# Side-chain changes in a nanobody against Legionellales thioredoxin

The modelled binding surface on thioredoxin from Legionellales spanned two helices, neighbouring strands and adjoining loops.

Target sequence: MLFLTESNFDEVVHSTECLLIEFSAAWCGPCKAYEQVLAACEKAFPNFTFAQIDIEEEFGLAEEFQVRSVPATMIIRNSVVVCMETGALTQSALTELLEQASLLDVSQLPR

Starting nanobody: DVQLVESGGGLVQPGGSLRLSCAASESLSDIPLIAWYRQGPGEQRELVAVISSKGRTFYADSVKGRFTISRDNAKNMVYLLMSNLRPEDTAVYYCNRFGEEPWGQGTQVTVSS

Modelled complex:
């Protein structure tokens, strides 16, 4: 899983066609269980790059996107934010979001 | 609830420019992502541009290089500067908190000779 920081965020976003970002923290118990869900989905969706932002080390990014609870998931397709969800998603819910993000024109995705 | 109200639309010739405005009823600094969407006749609403609370911008491929989204937190305003307009940019334009309901009435942009 790729780690995003202030220094590489824009480069990764602009160079990656399908990007999932988890906002996480070392003290977050639910984040550890969620990372198992992310690992399973990463294997199922090899066209997605899975990345993580540590909200304690990257407080500027956390503040910018106003992430107030972890875990949180942000999906970016072709440099456009298409999904922002709070909480640990189930594997089935995350799979459904990734399928939708993979198949749809990002300009036409519903909220 | 923050209310977002669109304005600034109109009739413009191809190649022309318009600046759309989005006025917020409350502080924009508490809204992480604000987006402009558009919906052409008989089409589904599509995402055009997104701006973060610190001014990071995201654009749909169809408008890159022609449209500029910006925000002024002191005035609680978000703007969409549209340049080099084409007939296919004709649509009702909406600003919203990243696809959340309710949607405003929008502002009509018509690009026609």
């Amino acid at each position: 899983m790729l780690f995003l920081t202030e220094s590489n965020f824009d480069e990764v976003v602009h160079s990656t066609e399908c990007l999932l970002i988890e906002f996480s923290a070392a003290w977050c118990g639910p984040c550890k269980a969620y990372e198992q869900v992310l690992a399973a989905c990463e294997k199922a969706f090899p066209n997605f790059t899975f990345a993580q932002i540590d909200i304690e080390e990257e407080f500027g990014l956390a503040e910018e996107f106003q992430v107030r609870s972890v875990p949180a998931t942000m999906i970016i397709r072709n440099s456009v934010v298409v999904c922002m969800e709070t909480g640990a998603l189930t594997q089935s819910a995350l799979t459904e979001l990734l399928e939708q993000a993979s198949l749809l024109d990002v300009s036409q995705l519903p909220r | 609830d923050v209310q977002l109200v669109e304005s600034g639309g109109g009739l413009v010739q191809p190649g022309g420019s318009l600046r759309l405005s989005c006025a917020a009823s409350e502080s924009l600094s508490d809204i992480p992502l604000i987006a402009w969407y558009r919906q052409g006749p008989g089409e589904q609403r599509e995402l055009v541009a997104v701006i973060s609370s610190k001014g990071r911008t995201f654009y749909a491929d169809s408008v890159k290089g022609r449209f500029t989204i910006s925000r002024d937190n002191a005035k609680n305003m978000v703007y969409l500067l549209m340049s080099n307009l084409r007939p296919e940019d004709t649509a009702v334009y909406y600003c919203n908190r990243f696809g959340e309901e309710p949607w405003g009435q929008g502002t009509q942009v018509t690009v026609s000779s």

All structures and outcomes were computed, and none was measured experimentally. Numbering was sequential along each chain and followed no antibody scheme. Each design was made from the best one so far, called the working design, and compared with it.

## Design 1: D30T, F58W, F98Y

Binder Asp30 (CDR1), Phe58 (CDR2) and Phe98 (CDR3) had no assignable contacts, as the starting nanobody could not be placed reliably. Predicted binding deteriorated after D30T, F58W and F98Y. Placement remained uncertain, leaving the decline unexplained.

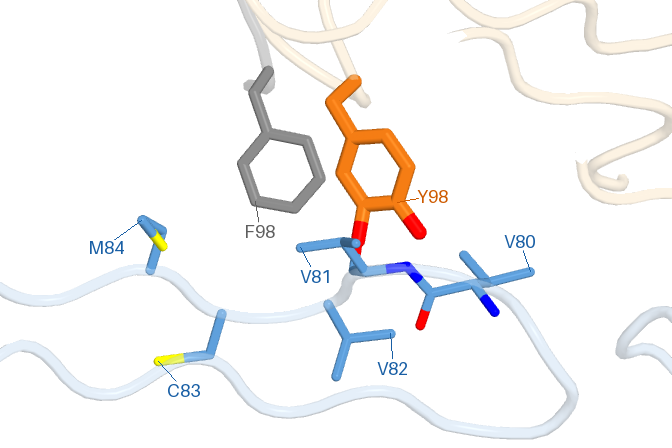
F98Y near target Val80 to Met84, with the old side chain gray, the new one orange and target residues blue. Here and below, any dashes link polar atoms that lie close in one sampled model; a bond that most other predictions lack is treated as absent in the text.

## Design 2: S52A

S52A removed the hydroxyl from CDR2 Ser52, whose partners were unknown. Relative to the start, modelled binding improved, and this became the working design. Ala52 rested against target Glu64 and Phe65, suggesting that a small nonpolar group suited the space beside the aromatic ring.

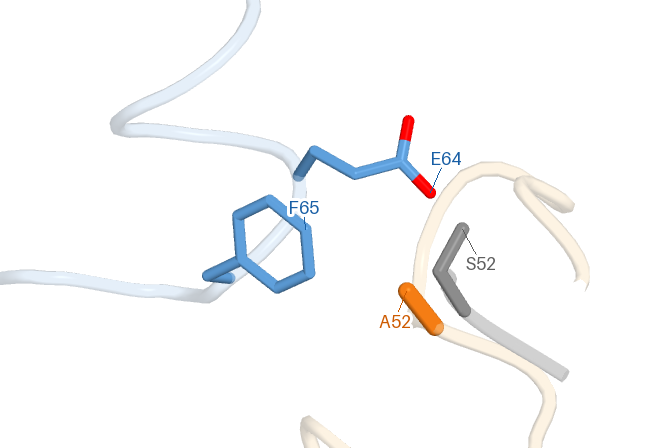
S52A beside target Glu64 and Phe65.

## Design 3: A52T, K54R, G99S

In CDR2, Ala52 touched target Glu64 and Phe65, and Lys54 touched Glu63 and Glu64; CDR3 Gly99 had no consistent partner. Following A52T, K54R and G99S, predicted binding was greatly reduced. No dependable complex emerged. Threonine may have crowded the alanine site, although its effect was not isolated.

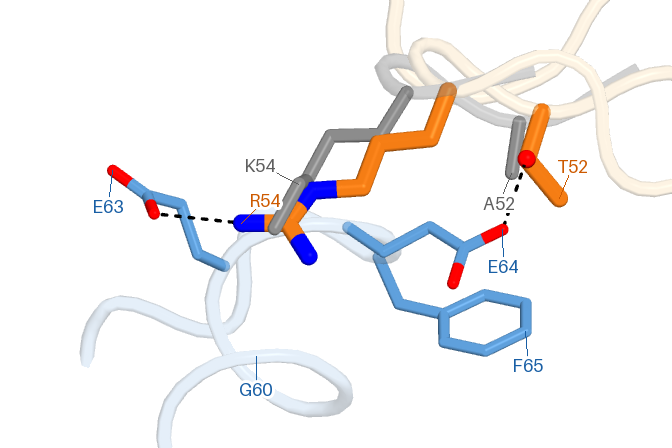
K54R and A52T near target Glu63, Glu64 and Phe65.

## Design 4: L33V

CDR1 Leu33 lay against target Phe65 and Met84. After L33V, the expected affinity was much lower. The binder lost its defined placement, perhaps because the shorter valine could not reach both hydrophobic partners.

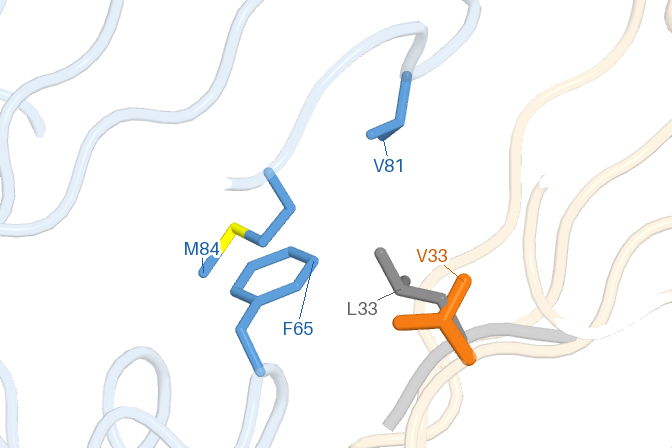
L33V overlaid on the earlier pose, with target Phe65, Val81 and Met84.

## Design 5: F98L

CDR3 Phe98 covered the target strand at Val81, Val82 and Cys83. Predicted binding improved greatly after F98L, which was carried forward. Leu98 kept the same partners, and binder Pro32 gained contact with target Phe65. The smaller, flexible leucine may have let the neighbouring loop settle closer.

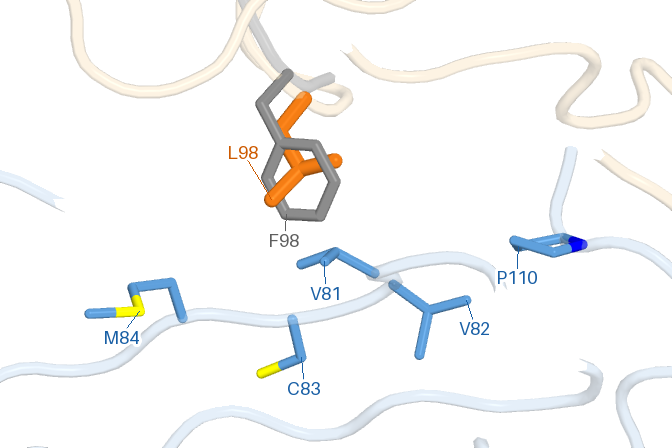
F98L against target Val81 to Met84.

## Design 6: I31H, P32Q, F58M

In CDR1, Ile31 grazed target Gln66, and Pro32 met Phe65 and Gln66. Binder Phe58 sat among target Phe9, Val13, Phe65 and Ser79 to Val81. With I31H, P32Q and F58M, modelled binding fell far below that of the working design. New contacts were unresolved; losing either proline's rigidity or the aromatic ring could have contributed.

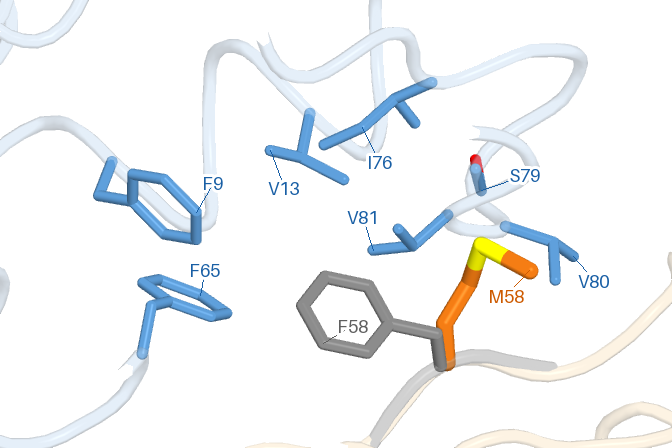
F58M overlaid on the earlier pose, with target Phe9, Val13 and Phe65.

## Design 7: S53K, R56W, L98I

In CDR2, Ser53 hydrogen-bonded to the target backbone at Glu63 and Glu64, and Arg56 formed salt bridges with target Glu6 and Asp10. Binder Leu98 covered the target strand. Following S53K, R56W and L98I, predicted binding was sharply reduced. No pose was reliable, possibly in part because tryptophan could not supply arginine's charge.

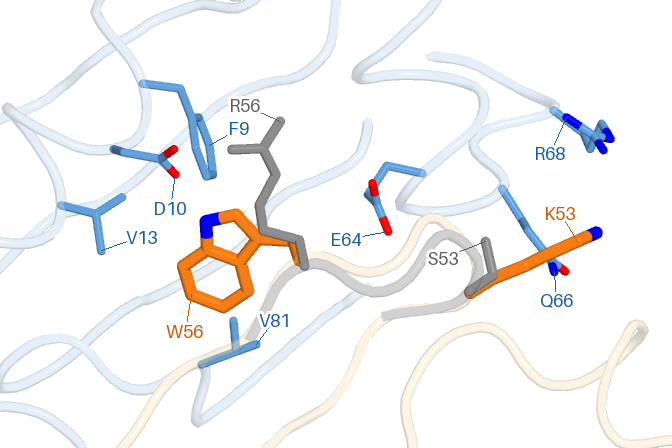
R56W and S53K overlaid on the earlier pose, with target Phe9, Asp10, Glu64 and Gln66.

## Design 8: L33Y

Binder Leu33 bridged target Phe65 and Met84. After L33Y, the computed affinity was far lower, and the complex was poorly defined. Given the valine result, the site probably required leucine's shape, with tyrosine too bulky or polar.

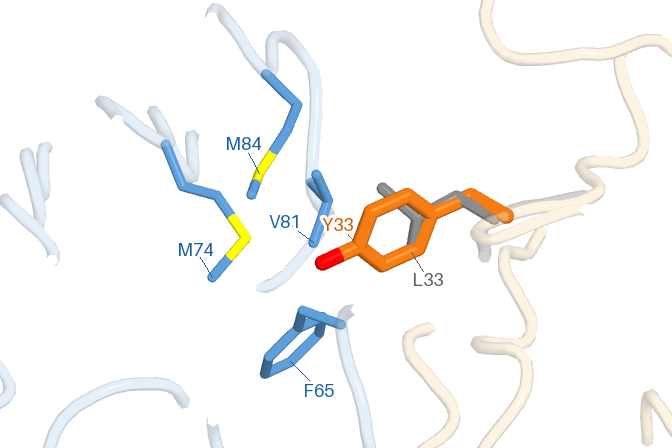
L33Y overlaid on the earlier pose, with target Phe65, Met74 and Met84.

## Design 9: V50T, S53Q, Y59M

CDR2 Val50 and Tyr59 brushed the target around Val80, while Ser53 bonded to the target backbone. Predicted binding deteriorated markedly after V50T, S53Q and Y59M. Thr50 contacted target Val81, and Met59 stayed peripheral. Gln53 kept the main-chain bond to target Glu64, but its side chain bonded to Gln66, plausibly a poor exchange for serine's interactions.

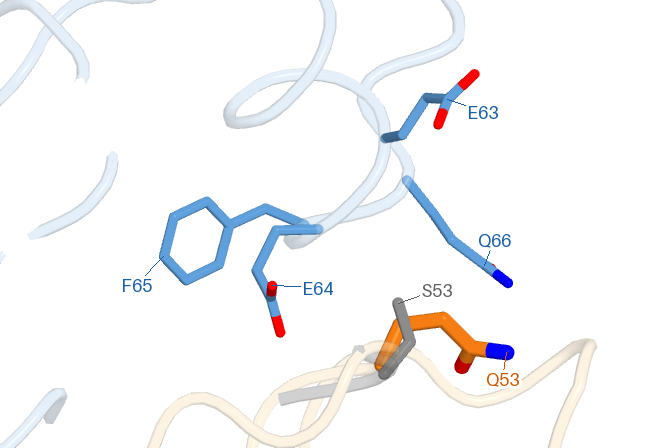
S53Q beside target Glu63 to Gln66.

## Design 10: D30T, I31P, F58I

Binder Asp30 and Ile31 skimmed target Gln66, while Phe58 occupied the hydrophobic patch around target Phe9. Relative to the working design, D30T, I31P and F58I greatly weakened modelled binding. Placement became uncertain. Isoleucine may have fitted the patch poorly, or proline may have distorted CDR1.

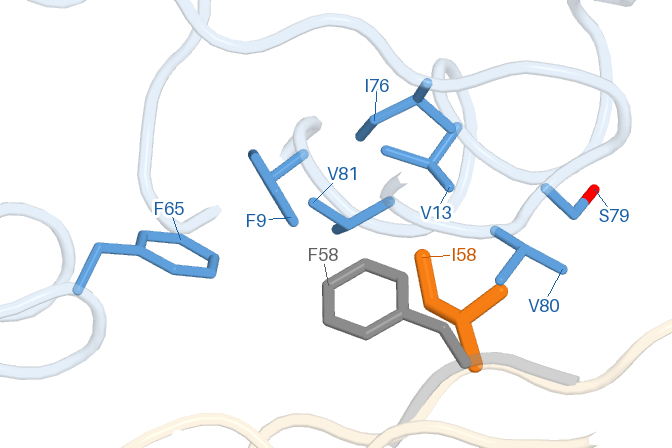
F58I overlaid on the earlier pose, with target Phe9, Val13 and Val81.

## Design 11: D30G, T57A, Y59M

Binder Asp30 lightly touched target Gln66, CDR2 Thr57 had no persistent partner, and Tyr59 grazed target Asn78 to Val80. Following D30G, T57A and Y59M, predicted binding was enhanced, and all three entered the working design. Their contacts were essentially unchanged and did not explain the gain.

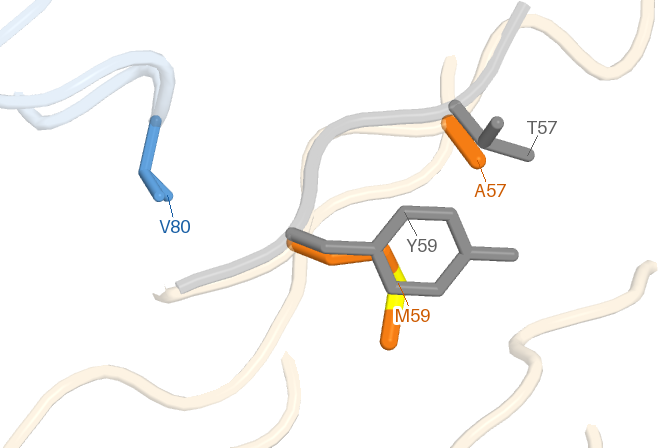
Y59M and T57A near target Val80.

## Design 12: V50M, S53N, M59W

Binder Val50 met target Val81, Ser53 held the target backbone, and Met59 skirted target Asn78 to Val80. After V50M, S53N and M59W, the expected affinity was much lower. Met50 added target Val80 and Trp59 remained marginal, while the Asn53 side chain lacked serine's bond to the target Glu64 backbone. Despite some gains elsewhere, binder Leu33, Leu47 and Phe58 lost target Phe65, Val82 and Phe9, respectively, suggesting that added bulk shifted the interface.

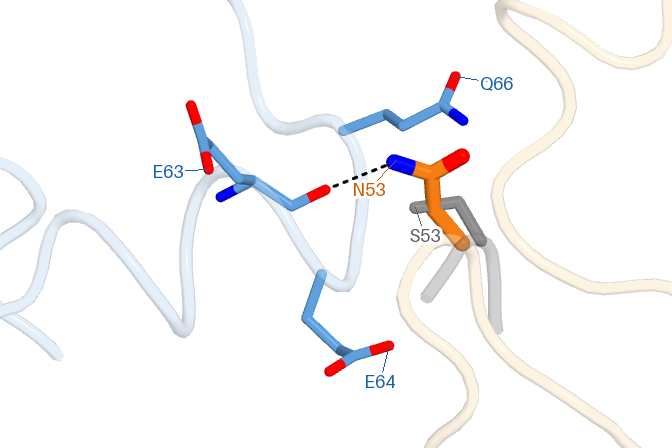
S53N beside target Glu63, Glu64 and Gln66.

## Design 13: G30S, A52S, K54R

Binder Gly30 grazed target Gln66, Ala52 met target Glu64 and Phe65, and Lys54 lay against that same glutamate. Predicted binding deteriorated after G30S, A52S and K54R. Ser52 hydrogen-bonded to target Glu64 but left Phe65, and Arg54 formed salt bridges with target Glu6 and Glu64. Binder Ser53 lost bonds to the target backbone, which may have outweighed these additions.

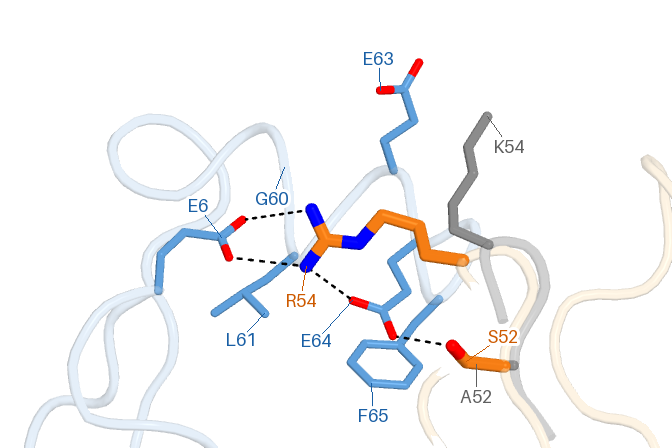
K54R and A52S near target Glu6, Glu64 and Phe65.

## Design 14: K54R

Binder Lys54 touched target Glu64 and bonded to it through its own backbone. With K54R, modelled binding remained comparable, and the working design was retained. Arg54 kept that bond and added a salt bridge to target Glu63, perhaps too exposed to help. The preceding decline therefore more likely involved A52S or G30S.

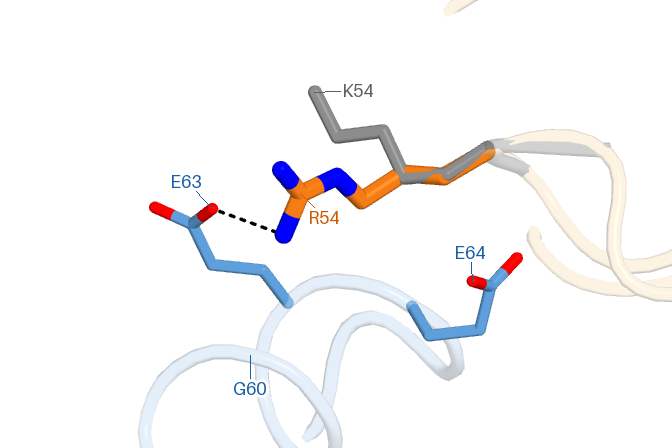
K54R near target Gly60, Glu63 and Glu64.

## Design 15: G30N, P32L, L98I

Binder Gly30 bordered target Gln66, Pro32 met target Phe65 and Gln66, and Leu98 covered target Val81 to Cys83. Following G30N, P32L and L98I, predicted binding was strongly reduced. No trustworthy complex remained; a reshaped CDR1 or isoleucine's branching near the backbone could have been responsible.

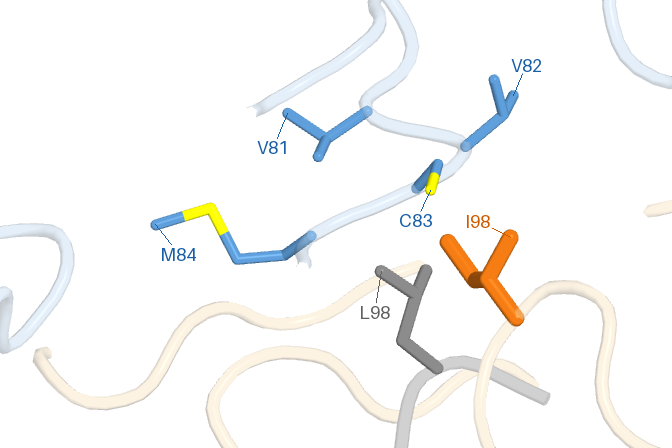
L98I beside target Val81 to Met84.

## Design 16: F58L

Binder Phe58 linked target Phe9, Val13 and Phe65 with Ser79 to Val81. After F58L, the computed affinity was far lower. The binder had no clear placement, suggesting that this patch needed a broad, flat ring as well as hydrophobicity.

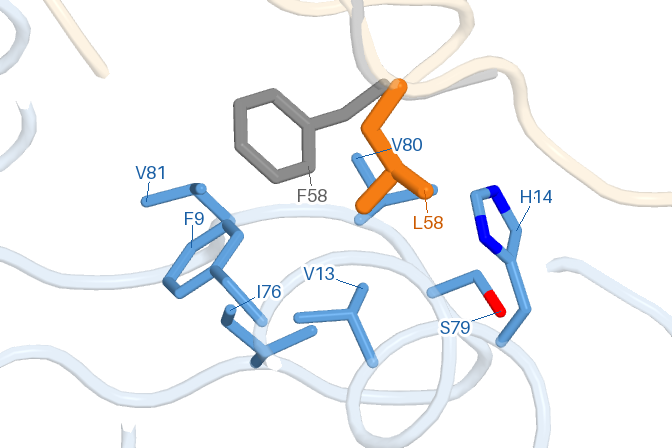
F58L overlaid on the earlier pose, with target Phe9, Val13 and Val81.

## Design 17: R56M

Binder Arg56 paired with target Glu6 and Asp10 and leaned on Phe9 and Glu64. Predicted binding deteriorated severely after R56M, and new contacts could not be assigned. Methionine offered a long chain without charge, so the salt bridges were probably important.

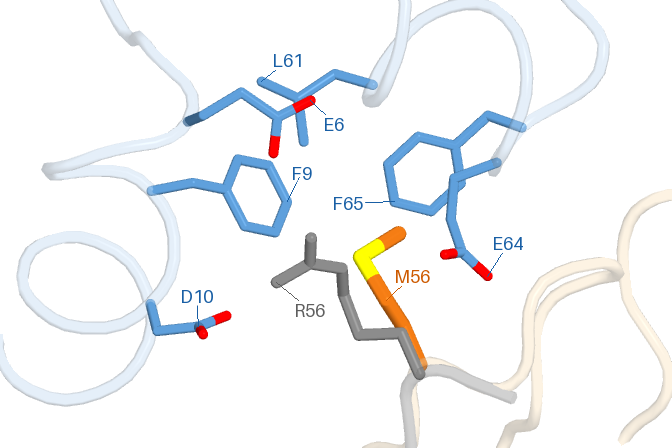
R56M overlaid on the earlier pose, with target Glu6, Phe9 and Asp10.

## Design 18: V50R, S53T, L98V

Binder Val50 and Leu98 both touched the target strand at Val81, while Ser53 bonded to target Glu63 and Glu64. With V50R, S53T and L98V, modelled binding dropped far below that of the working design. The pose was unresolved. Possible causes included charge against a nonpolar surface, crowding by threonine and valine's shorter reach.

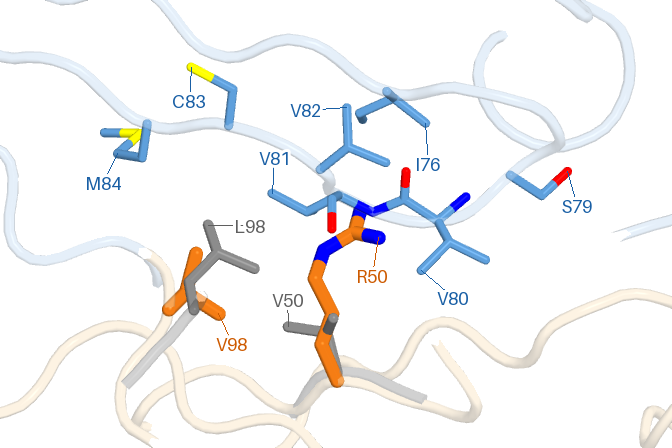
L98V and V50R overlaid on the earlier pose, with target Val80 to Met84.

## Design 19: P32Y

Binder Pro32 rested on target Phe65 and Gln66. Following P32Y, predicted binding was greatly reduced. No reliable arrangement was found, perhaps because tyrosine was too large or released proline's constraint on the loop.

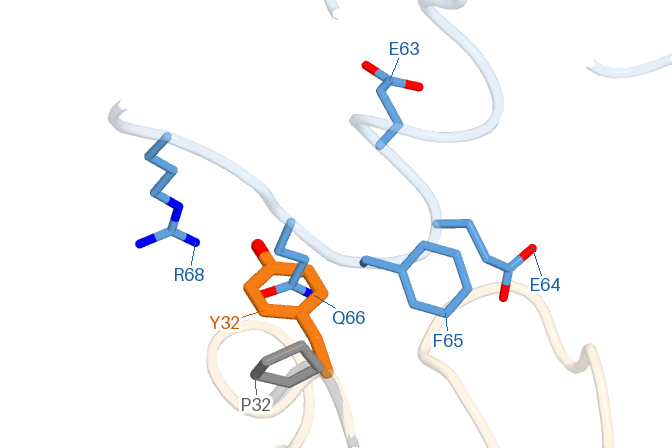
P32Y overlaid on the earlier pose, with target Phe65, Gln66 and Arg68.

## The resulting nanobody

Design 11 was the best overall, carrying D30G, S52A, T57A, Y59M and F98L. Its predicted binding far exceeded that of the start, and its interface was modelled with confidence.

Final sequence: DVQLVESGGGLVQPGGSLRLSCAASESLSGIPLIAWYRQGPGEQRELVAVIASKGRAFMADSVKGRFTISRDNAKNMVYLLMSNLRPEDTAVYYCNRLGEEPWGQGTQVTVSS

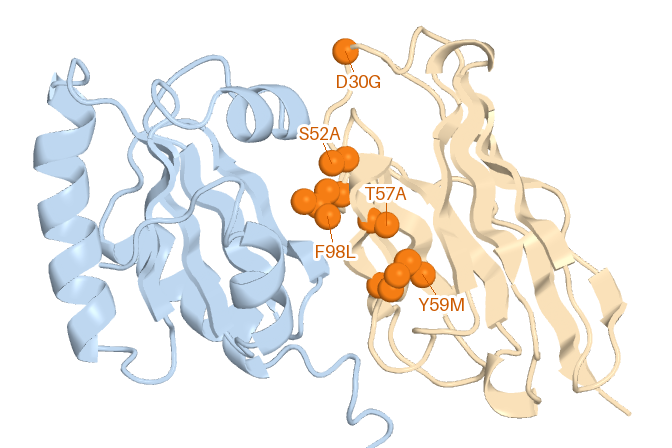
The whole complex, with the target pale blue, the binder pale orange and side chains differing from the start as orange spheres.

## What the predictions favored

On the target's hydrophobic surface, the predictions favored closely fitted binder side chains: aromatic Phe58 against target Phe9, Val13 and Phe65; Leu33 against target Phe65 and Met84; and compact Pro32 against target Phe65 and Gln66. Along the target strand, leucine outperformed phenylalanine at binder position 98, with Val50 and framework Leu47 completing the packing.

At the target's acidic residues, they favored a positively charged binder Arg56 reaching target Glu6 and Asp10, and a small nonpolar Ala52 beside target Glu64 and Phe65. Binder Ser53 supplied a short hydrogen-bond donor to the target backbone, although it was only ever replaced alongside other residues.

Binder positions 30, 54, 57 and 59 tolerated some variation, and extra salt bridges did not by themselves improve predicted binding. The changes to avoid were shortening or enlarging Leu33, placing bulk at Pro32, removing the ring of Phe58 and neutralizing Arg56.